# Side-chain replacements in a minibinder against a RelE/ParE family toxin

The target was a bacterial type II toxin-antitoxin system toxin of the RelE/ParE family.

Target sequence: MKVKFSKNSVKFLNSLSDKEREKIRQKLKELVSAIEVSGLIPFRELDIKNLKGDWKGFLRFRIGKIRLIFKINIEDDELMIYEIDYRGGVYK

Starting binder sequence: MLTKKERKRKLKKLFQILERRYRKARRAGGEEKRELEAKARALWRYMKAVFTDKELKEMMLEM

Predicted complex (target, then binder):
């Protein structure tokens, strides 16, 4: 499964420490592995939720202080990362 | 031929099997983990061959 990032997501990733970036990488690997092996989105295990309203069809993945917005394209075997930012705009 | 409703019911049951295998594999190690993952991959490949991408995506989001 291929993971693609939007321009804004790449910019945000480049602004992070190596430690924060590695945590995101590990969590994304866990998500990709669950989908590749079993087709499951581990909503509870990885703190993932379906979004509503204007973001209907998108998923929100919480990784510590970071929020990641993504969509799955089964046709192209692809996970597309649309946005990565800090949750609520608050640093901790 | 199965109806849309019957296809959805079958798909849900298959995803429930995958869910149990995924969770068991997370707790397992060594050979047991590898066997559980291999069984899940085989079932998931079968499901991808039988169901449409739309059907799969809708159920994945409903779980």

Every structure and outcome described here was computed, and none was measured in a laboratory.

Round 1. Replacing binder Phe15 with Asn rendered the binder less sticky toward the target in the prediction. The phenyl ring, on helix 1, had rested against target Gly39, whereas the Asn variant could not be placed reliably. Glycine leaves its backbone open to a flat neighbour, and a small amide was probably a poor cover for that surface.

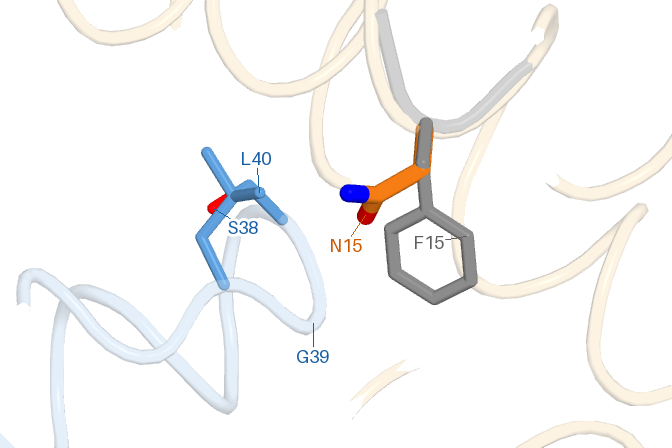
Binder Phe15 (gray) to Asn (orange), overlaid on the earlier pose, with target Ser38, Gly39 and Leu40 in blue. Only one of the repeated predictions is pictured each time, with dashes for its possible hydrogen bonds; the discussion ignores those that don't recur across predictions.

Round 2. The Glu37 to Leu variant's predicted grip on the target was looser than that of the starting design. Glu37, on binder helix 2, had lain against target Val37. Leucine would ordinarily suit a valine neighbour, yet no dependable binding arrangement emerged, and the contacts did not explain why.

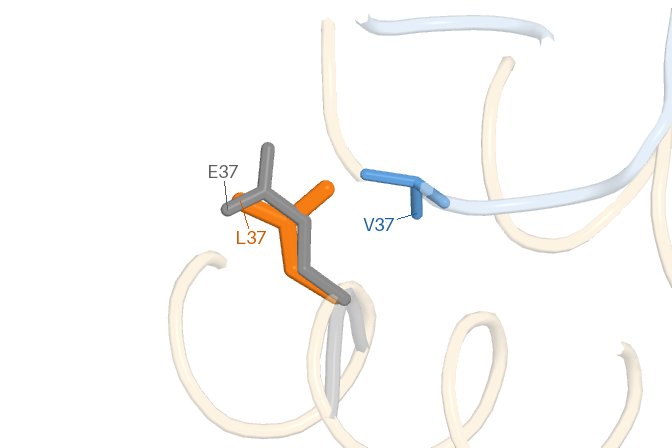
Binder Glu37 to Leu, overlaid on the earlier pose beside target Val37.

Round 3. With Glu37 to Arg engineered into the binder, the target was predicted to find it a looser partner. Arginine offered a long stem for target Val37 but reversed the charge, and the complex became uncertain. The acid may have helped to steady a helix already rich in lysine and arginine.

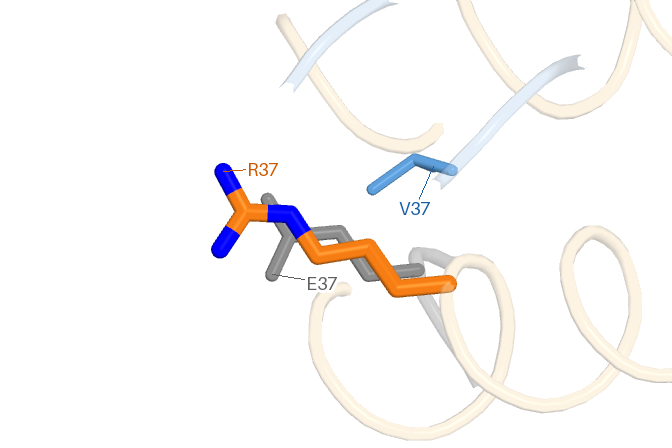
Binder Glu37 to Arg, beside target Val37.

Round 4. For the Met60 to Trp variant, the computed strength of binding shrank. Met60, on binder helix 3, had fitted among target Gly39, Ile41 and Ile74, while the variant had no well-defined position. A rigid indole was perhaps harder to accommodate there than a flexible methionine.

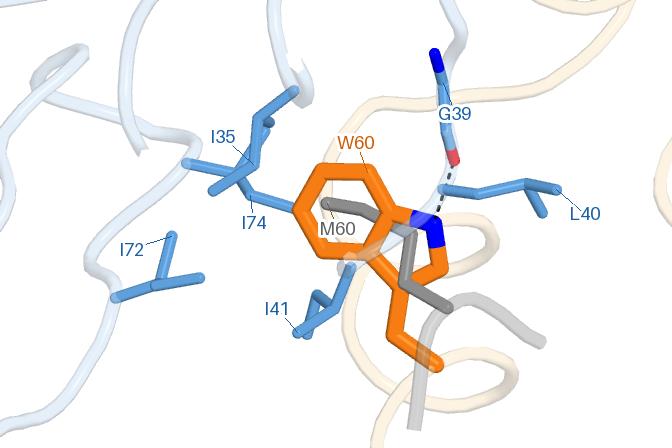
Binder Met60 to Trp, among target Ile35, Gly39, Ile41, Ile72 and Ile74.

Round 5. Binding was modelled for Met63 to Tyr, and the replacement hurt it. The binder's last residue lay in a loop and had only grazed target Phe43. Tyrosine could in principle pair with that ring, but no trustworthy complex resulted. So faint an original contact gave little explanation for the loss.

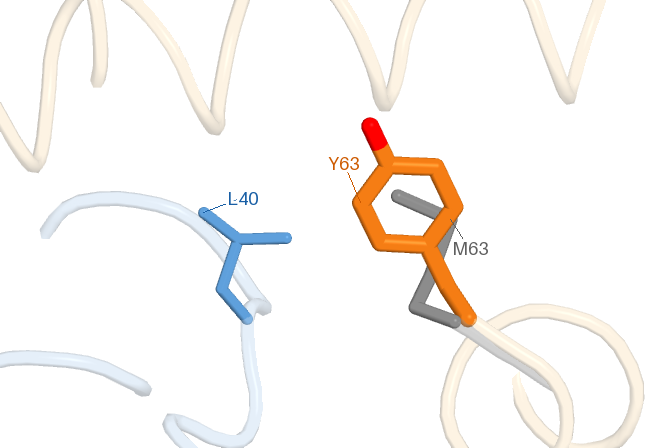
Binder Met63 to Tyr, shown with target Leu40.

Round 6. The binder bearing Leu18 to His was predicted to engage the target less tightly than the best design so far. Leu18, on helix 1, had leaned on target Ser38, and with histidine the binder's placement was in doubt. The imidazole ring may have had the wrong shape to present its polar atoms usefully there.

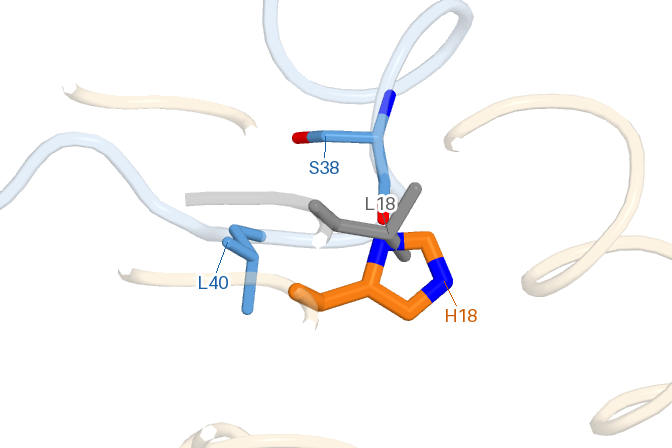
Binder Leu18 to His, near target Ser38 and Leu40.

Round 7. In the prediction, Glu19 to Asp made the binder less sticky. Glu19, on helix 1, had touched target Leu40, and the variant gave no reliable complex. Aspartate kept the charge but lacked a methylene group, so shorter reach or a weaker preference for helix was a plausible cause.

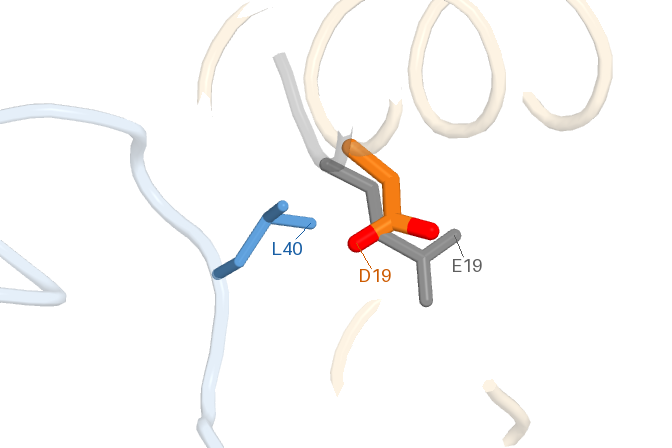
Binder Glu19 to Asp, beside target Leu40.

Round 8. The Met60 to Val variant's modelled grip was looser than before. Methionine had reached target Gly39, Ile41 and Ile74, but with valine the binder found no clear seat. The short, branched side chain probably could not span this nonpolar patch, and it is also less at home in a helix.

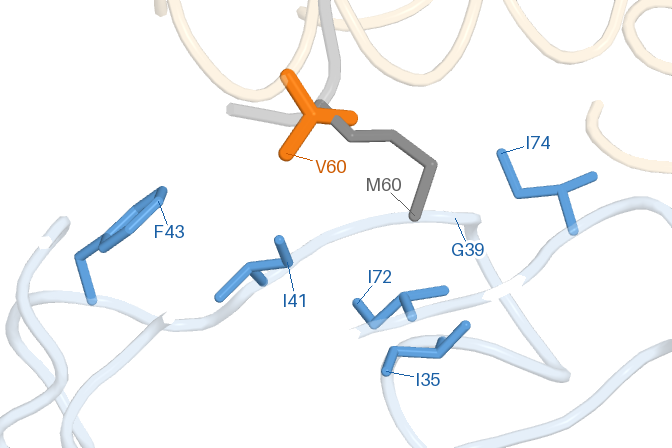
Binder Met60 to Val, overlaid on the earlier pose among target Gly39, Ile41, Ile72 and Ile74.

Round 9. Leu56 to Trp made the binder a looser predicted partner for the target. Leu56, on helix 3, had just brushed target Ile74. Enlarging it yielded an uncertain complex, which suggested that a light contact need not mean there is room for a bulky ring.

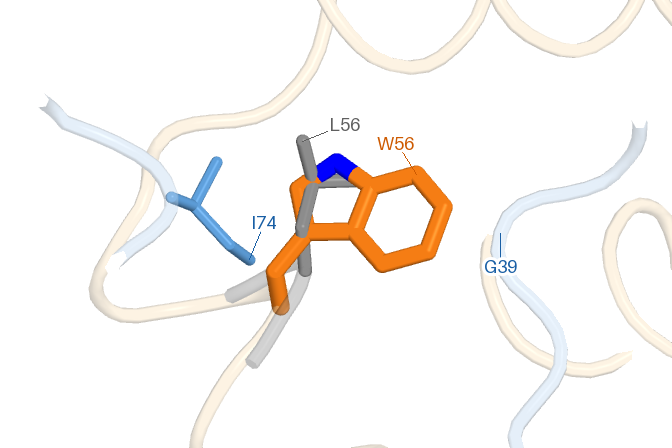
Binder Leu56 to Trp, overlaid on the earlier pose near target Gly39 and Ile74.

Round 10. With Phe15 to Ser, the predicted strength of binding fell. Serine, like asparagine, removed the broad face that had covered target Gly39, and the binder again could not be positioned with assurance. The starting design remained the best so far. That such varied replacements had all unsettled it suggested a marginal interface, so each loss said only a little about its own position.

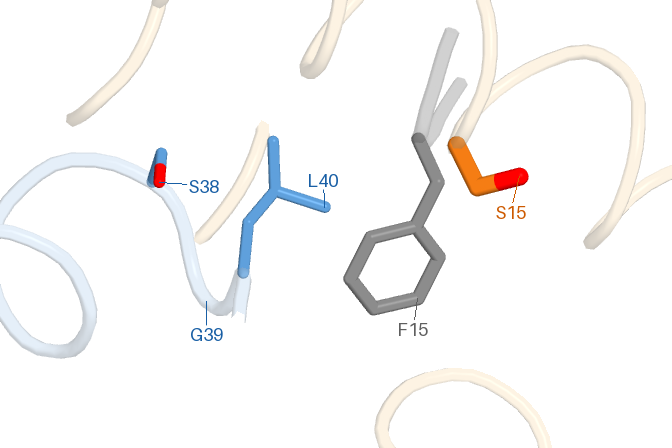
Binder Phe15 to Ser, near target Ser38, Gly39 and Leu40.

Round 11. Binding was computed for Asp53 to Pro, and the replacement helped it. Asp53, on binder helix 3, had lain against target Ile74 and Glu75, bringing its negative charge close to that of the glutamate. Proline kept those contacts without the charge. Relief of repulsion was the likeliest reason for the gain, although a stiffer backbone may also have contributed. Pro53 was carried forward.

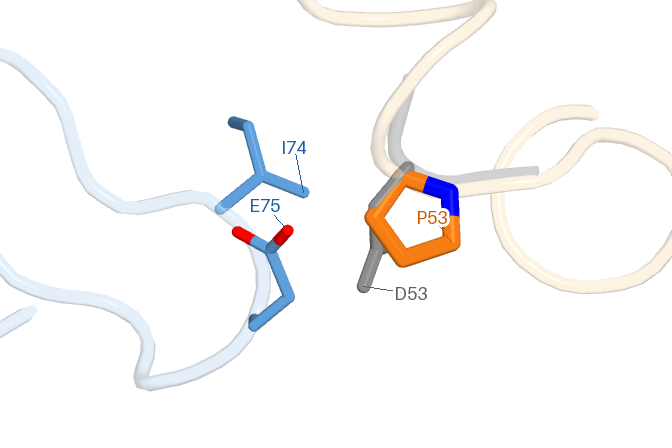
Binder Asp53 to Pro, beside target Ile74 and Glu75.

Round 12. The binder bearing Met60 to Trp, now alongside Pro53, was expected to engage the target far less tightly than the best design so far. The fit of methionine against target Gly39, Ile41 and Ile74 again gave way to an ill-defined complex. Removing the charge clash had apparently not made the indole easier to house, and Met60 stayed.

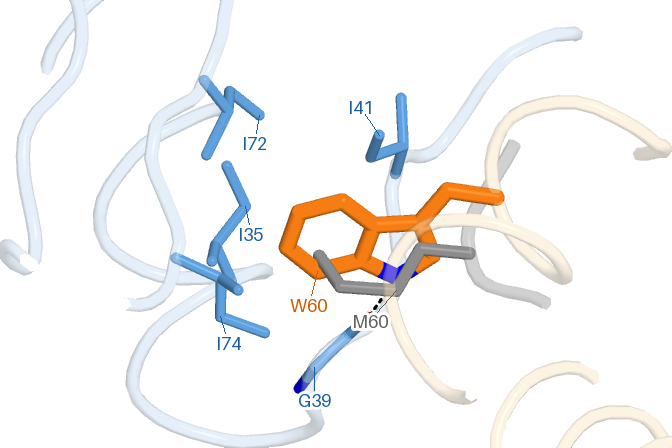
Binder Met60 to Trp, with target Ile35, Gly39, Ile41, Ile72 and Ile74.

Round 13. Lys57 to Asn rendered the modelled binder stickier toward the target. Lys57, on helix 3, had hydrogen-bonded to the backbone of target Ile72 but lay near the positive charge of target Lys71. Asparagine kept that bond, added another to the backbone of target Ile74 and nestled against the same residue. Elsewhere, binder Met60 gained contact with target Ile72, while Pro53 lost touch with Ile74. A neutral amide seemed to serve this exposed backbone without the cost of repulsion, and Asn57 was kept.

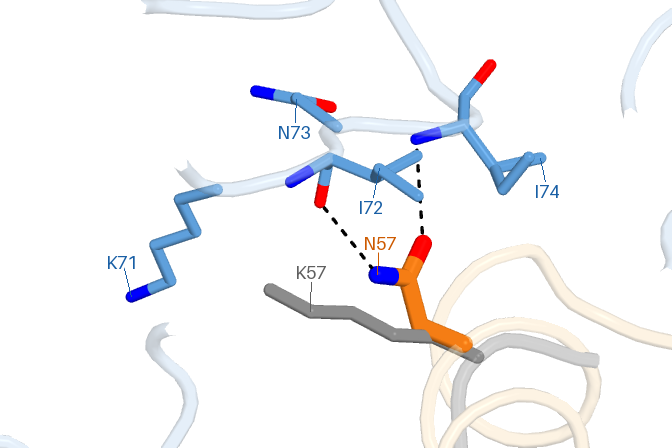
Binder Lys57 to Asn, alongside target Lys71, Ile72, Asn73 and Ile74.

Round 14. The Phe15 to Tyr variant's predicted grip was far looser than that of the best design so far. Where phenylalanine had rested on target Gly39, tyrosine hydrogen-bonded to its backbone and touched target Leu40. Meanwhile binder Asn57 lost its bond to target Ile72. The hydroxyl may have nudged the binder out of place or been costly to strip of water, but the contacts did not account for so large a loss. Phe15 was retained.

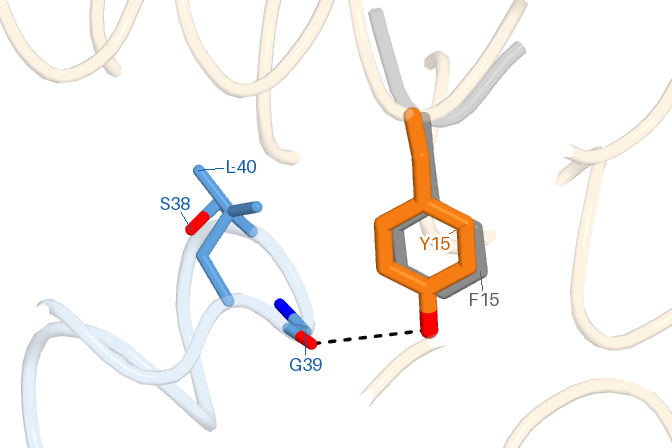
Binder Phe15 to Tyr, near target Ser38, Gly39 and Leu40.

Round 15. With Leu61 to Pro built in, the binder was predicted to be a far looser partner. Leu61, on helix 3, had met target Leu59 and used its backbone to hydrogen-bond with target Asn50. The variant had no credible bound arrangement. Proline lacks a backbone amide hydrogen, and this late in the helix it probably distorted the turn that made those contacts.

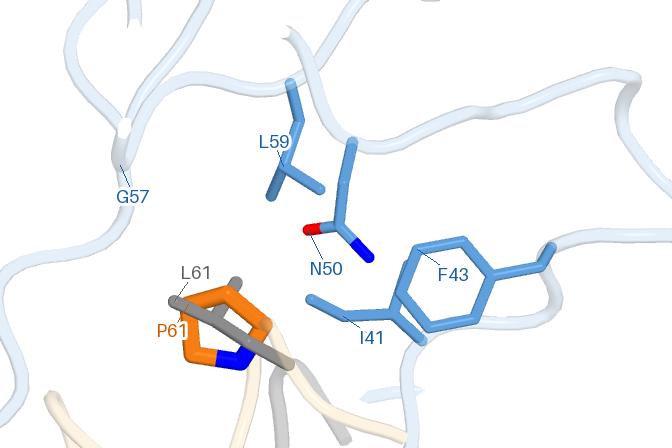
Binder Leu61 to Pro, with target Phe43, Asn50, Gly57 and Leu59.

Round 16. For the Leu18 to Asn variant, the computed strength of binding grew greatly. Leucine had simply pressed against target Ser38, whereas asparagine kept the contact and also hydrogen-bonded to the serine's backbone. On binder helix 2, Ala40 gained contact with target Ser38 and Trp44 with target Ile74, although Met60 on helix 3 drew away from target Gly39. The compact amide appeared to offer a geometry that histidine had not, though histidine had been tried only in the starting design. Asn18 joined Pro53 and Asn57.

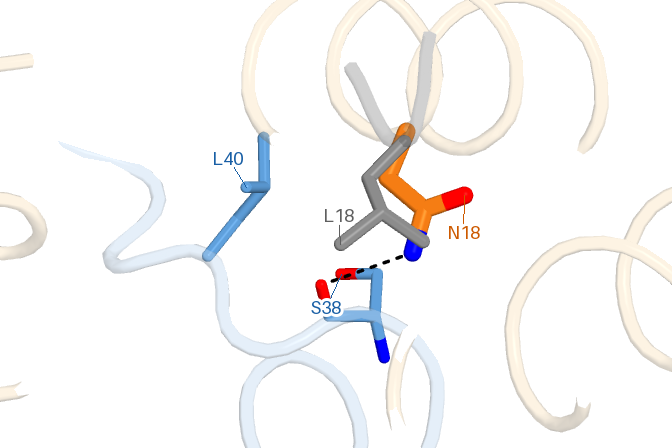
Binder Leu18 to Asn, near target Ser38 and Leu40.

Round 17. Binding was modelled for Met60 to Trp in this new setting, and the replacement hurt it. This time the complex was well defined. Tryptophan kept methionine's contacts with target Ile41, Ile72 and Ile74, reached Ile35 and Gly39, and hydrogen-bonded to the Gly39 backbone, while its own backbone bonded to target Asn50. Binder Pro53 regained target Ile74, but Trp44 lost it, and Asn57 lost its bonds to the Ile72 and Ile74 backbone. The large ring seemed to win its contacts at its neighbours' expense, and it was not kept.

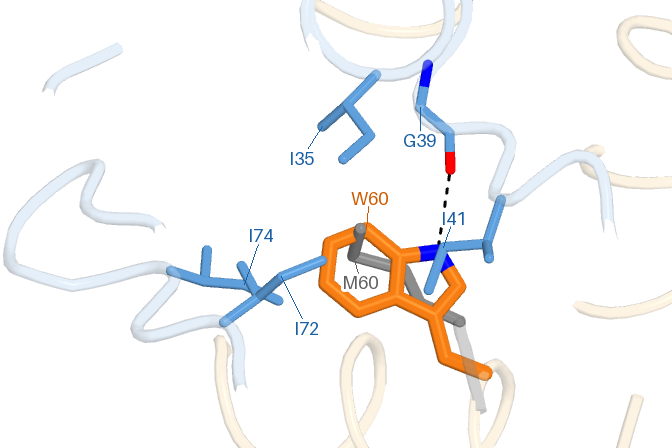
Binder Met60 to Trp, among target Ile35, Gly39, Ile41, Ile72 and Ile74.

Round 18. The binder bearing Met60 to Asp was predicted to engage the target far less tightly than the best design so far. Methionine had sat among target Ile41, Ile72 and Ile74, and the aspartate variant could not be docked convincingly. A short, charged side chain would presumably have had to shed water there with little to compensate it.

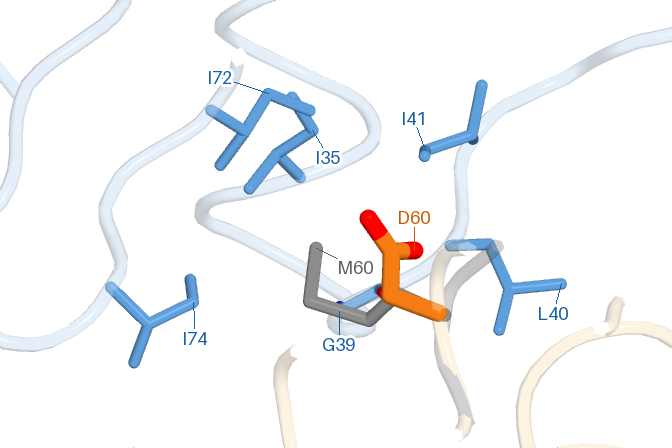
Binder Met60 to Asp, overlaid on the earlier pose among target Ile41, Ile72 and Ile74.

Round 19. Arg23 to Phe left the binder about as sticky as before in the prediction. Arg23, on helix 1, had formed a salt bridge with target Glu45 while lying near the like charge of target Arg44. Phenylalanine removed both interactions and rested against Glu45, so the lost attraction and lost repulsion may have roughly cancelled. Binder Tyr22 also parted from Glu45, and Asn57 lost its bonds to the target backbone, which cautioned against treating those bonds as indispensable. Arg23 stayed.

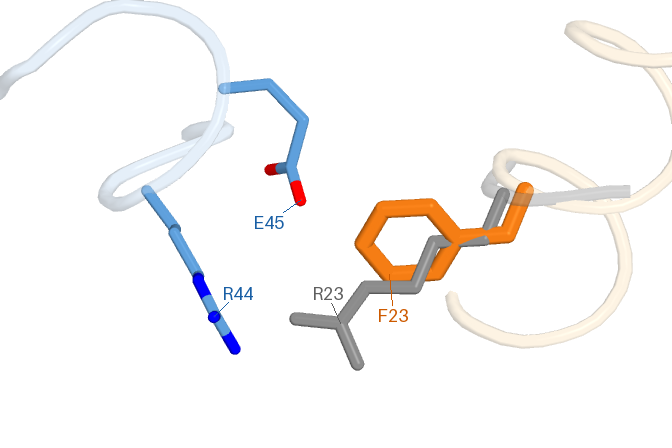
Binder Arg23 to Phe, beside target Arg44 and Glu45.

The best design overall was that of round 16, which combined Leu18 to Asn, Asp53 to Pro and Lys57 to Asn. Its interface was predicted with confidence, and its computed binding ranked far above that of the starting design.

Final binder sequence: MLTKKERKRKLKKLFQINERRYRKARRAGGEEKRELEAKARALWRYMKAVFTPKELNEMMLEM

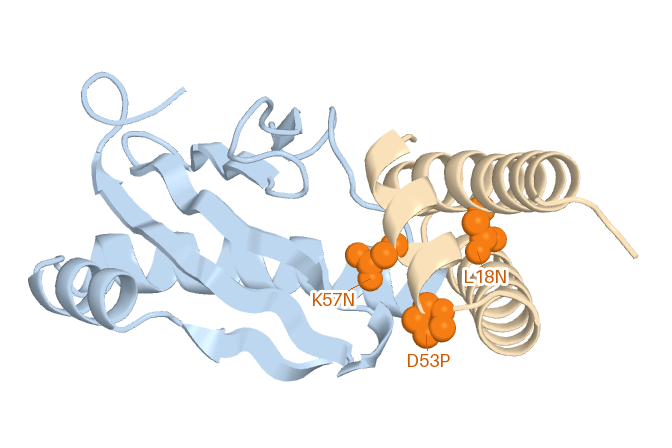
The whole final complex, with the target in pale blue, the binder in pale orange and the side chains that differ from the start as orange spheres.

The predictions favored a binder that gathered around the target stretch from Ala34 to Pro42 and the neighbouring Ile72 and Ile74, covering nonpolar surface and offering neutral hydrogen-bonding groups to exposed backbone. On binder helix 1, this meant an unsubstituted phenyl ring at position 15 over target Gly39 and Leu40, a small amide at 18 for the Ser38 backbone, and glutamate in preference to aspartate at 19. On helix 2, glutamate at 37 was preferred to leucine or arginine. Binder Tyr22, Arg41 and Trp44 also lined the interface, with Arg41 and Trp44 bonding to target backbone, but their side chains were never varied.

On helix 3, the predictions favored uncharged proline at 53, a neutral amide at 57, flexible nonpolar methionine at 60 among the target's isoleucines, and leucine on an intact helical backbone at 61. They disfavored an acid facing target Glu75, a base facing target Lys71, proline at 61, and tryptophan, valine or aspartate at 60. Aromatic replacements at 56 and 63 also fared worse in the starting design, whereas position 23 tolerated one. Added contacts alone were a poor guide, as Tyr15 and Trp60 showed, and the predicted gains came from compact, uncharged side chains that removed a like-charge pairing or met the target's backbone.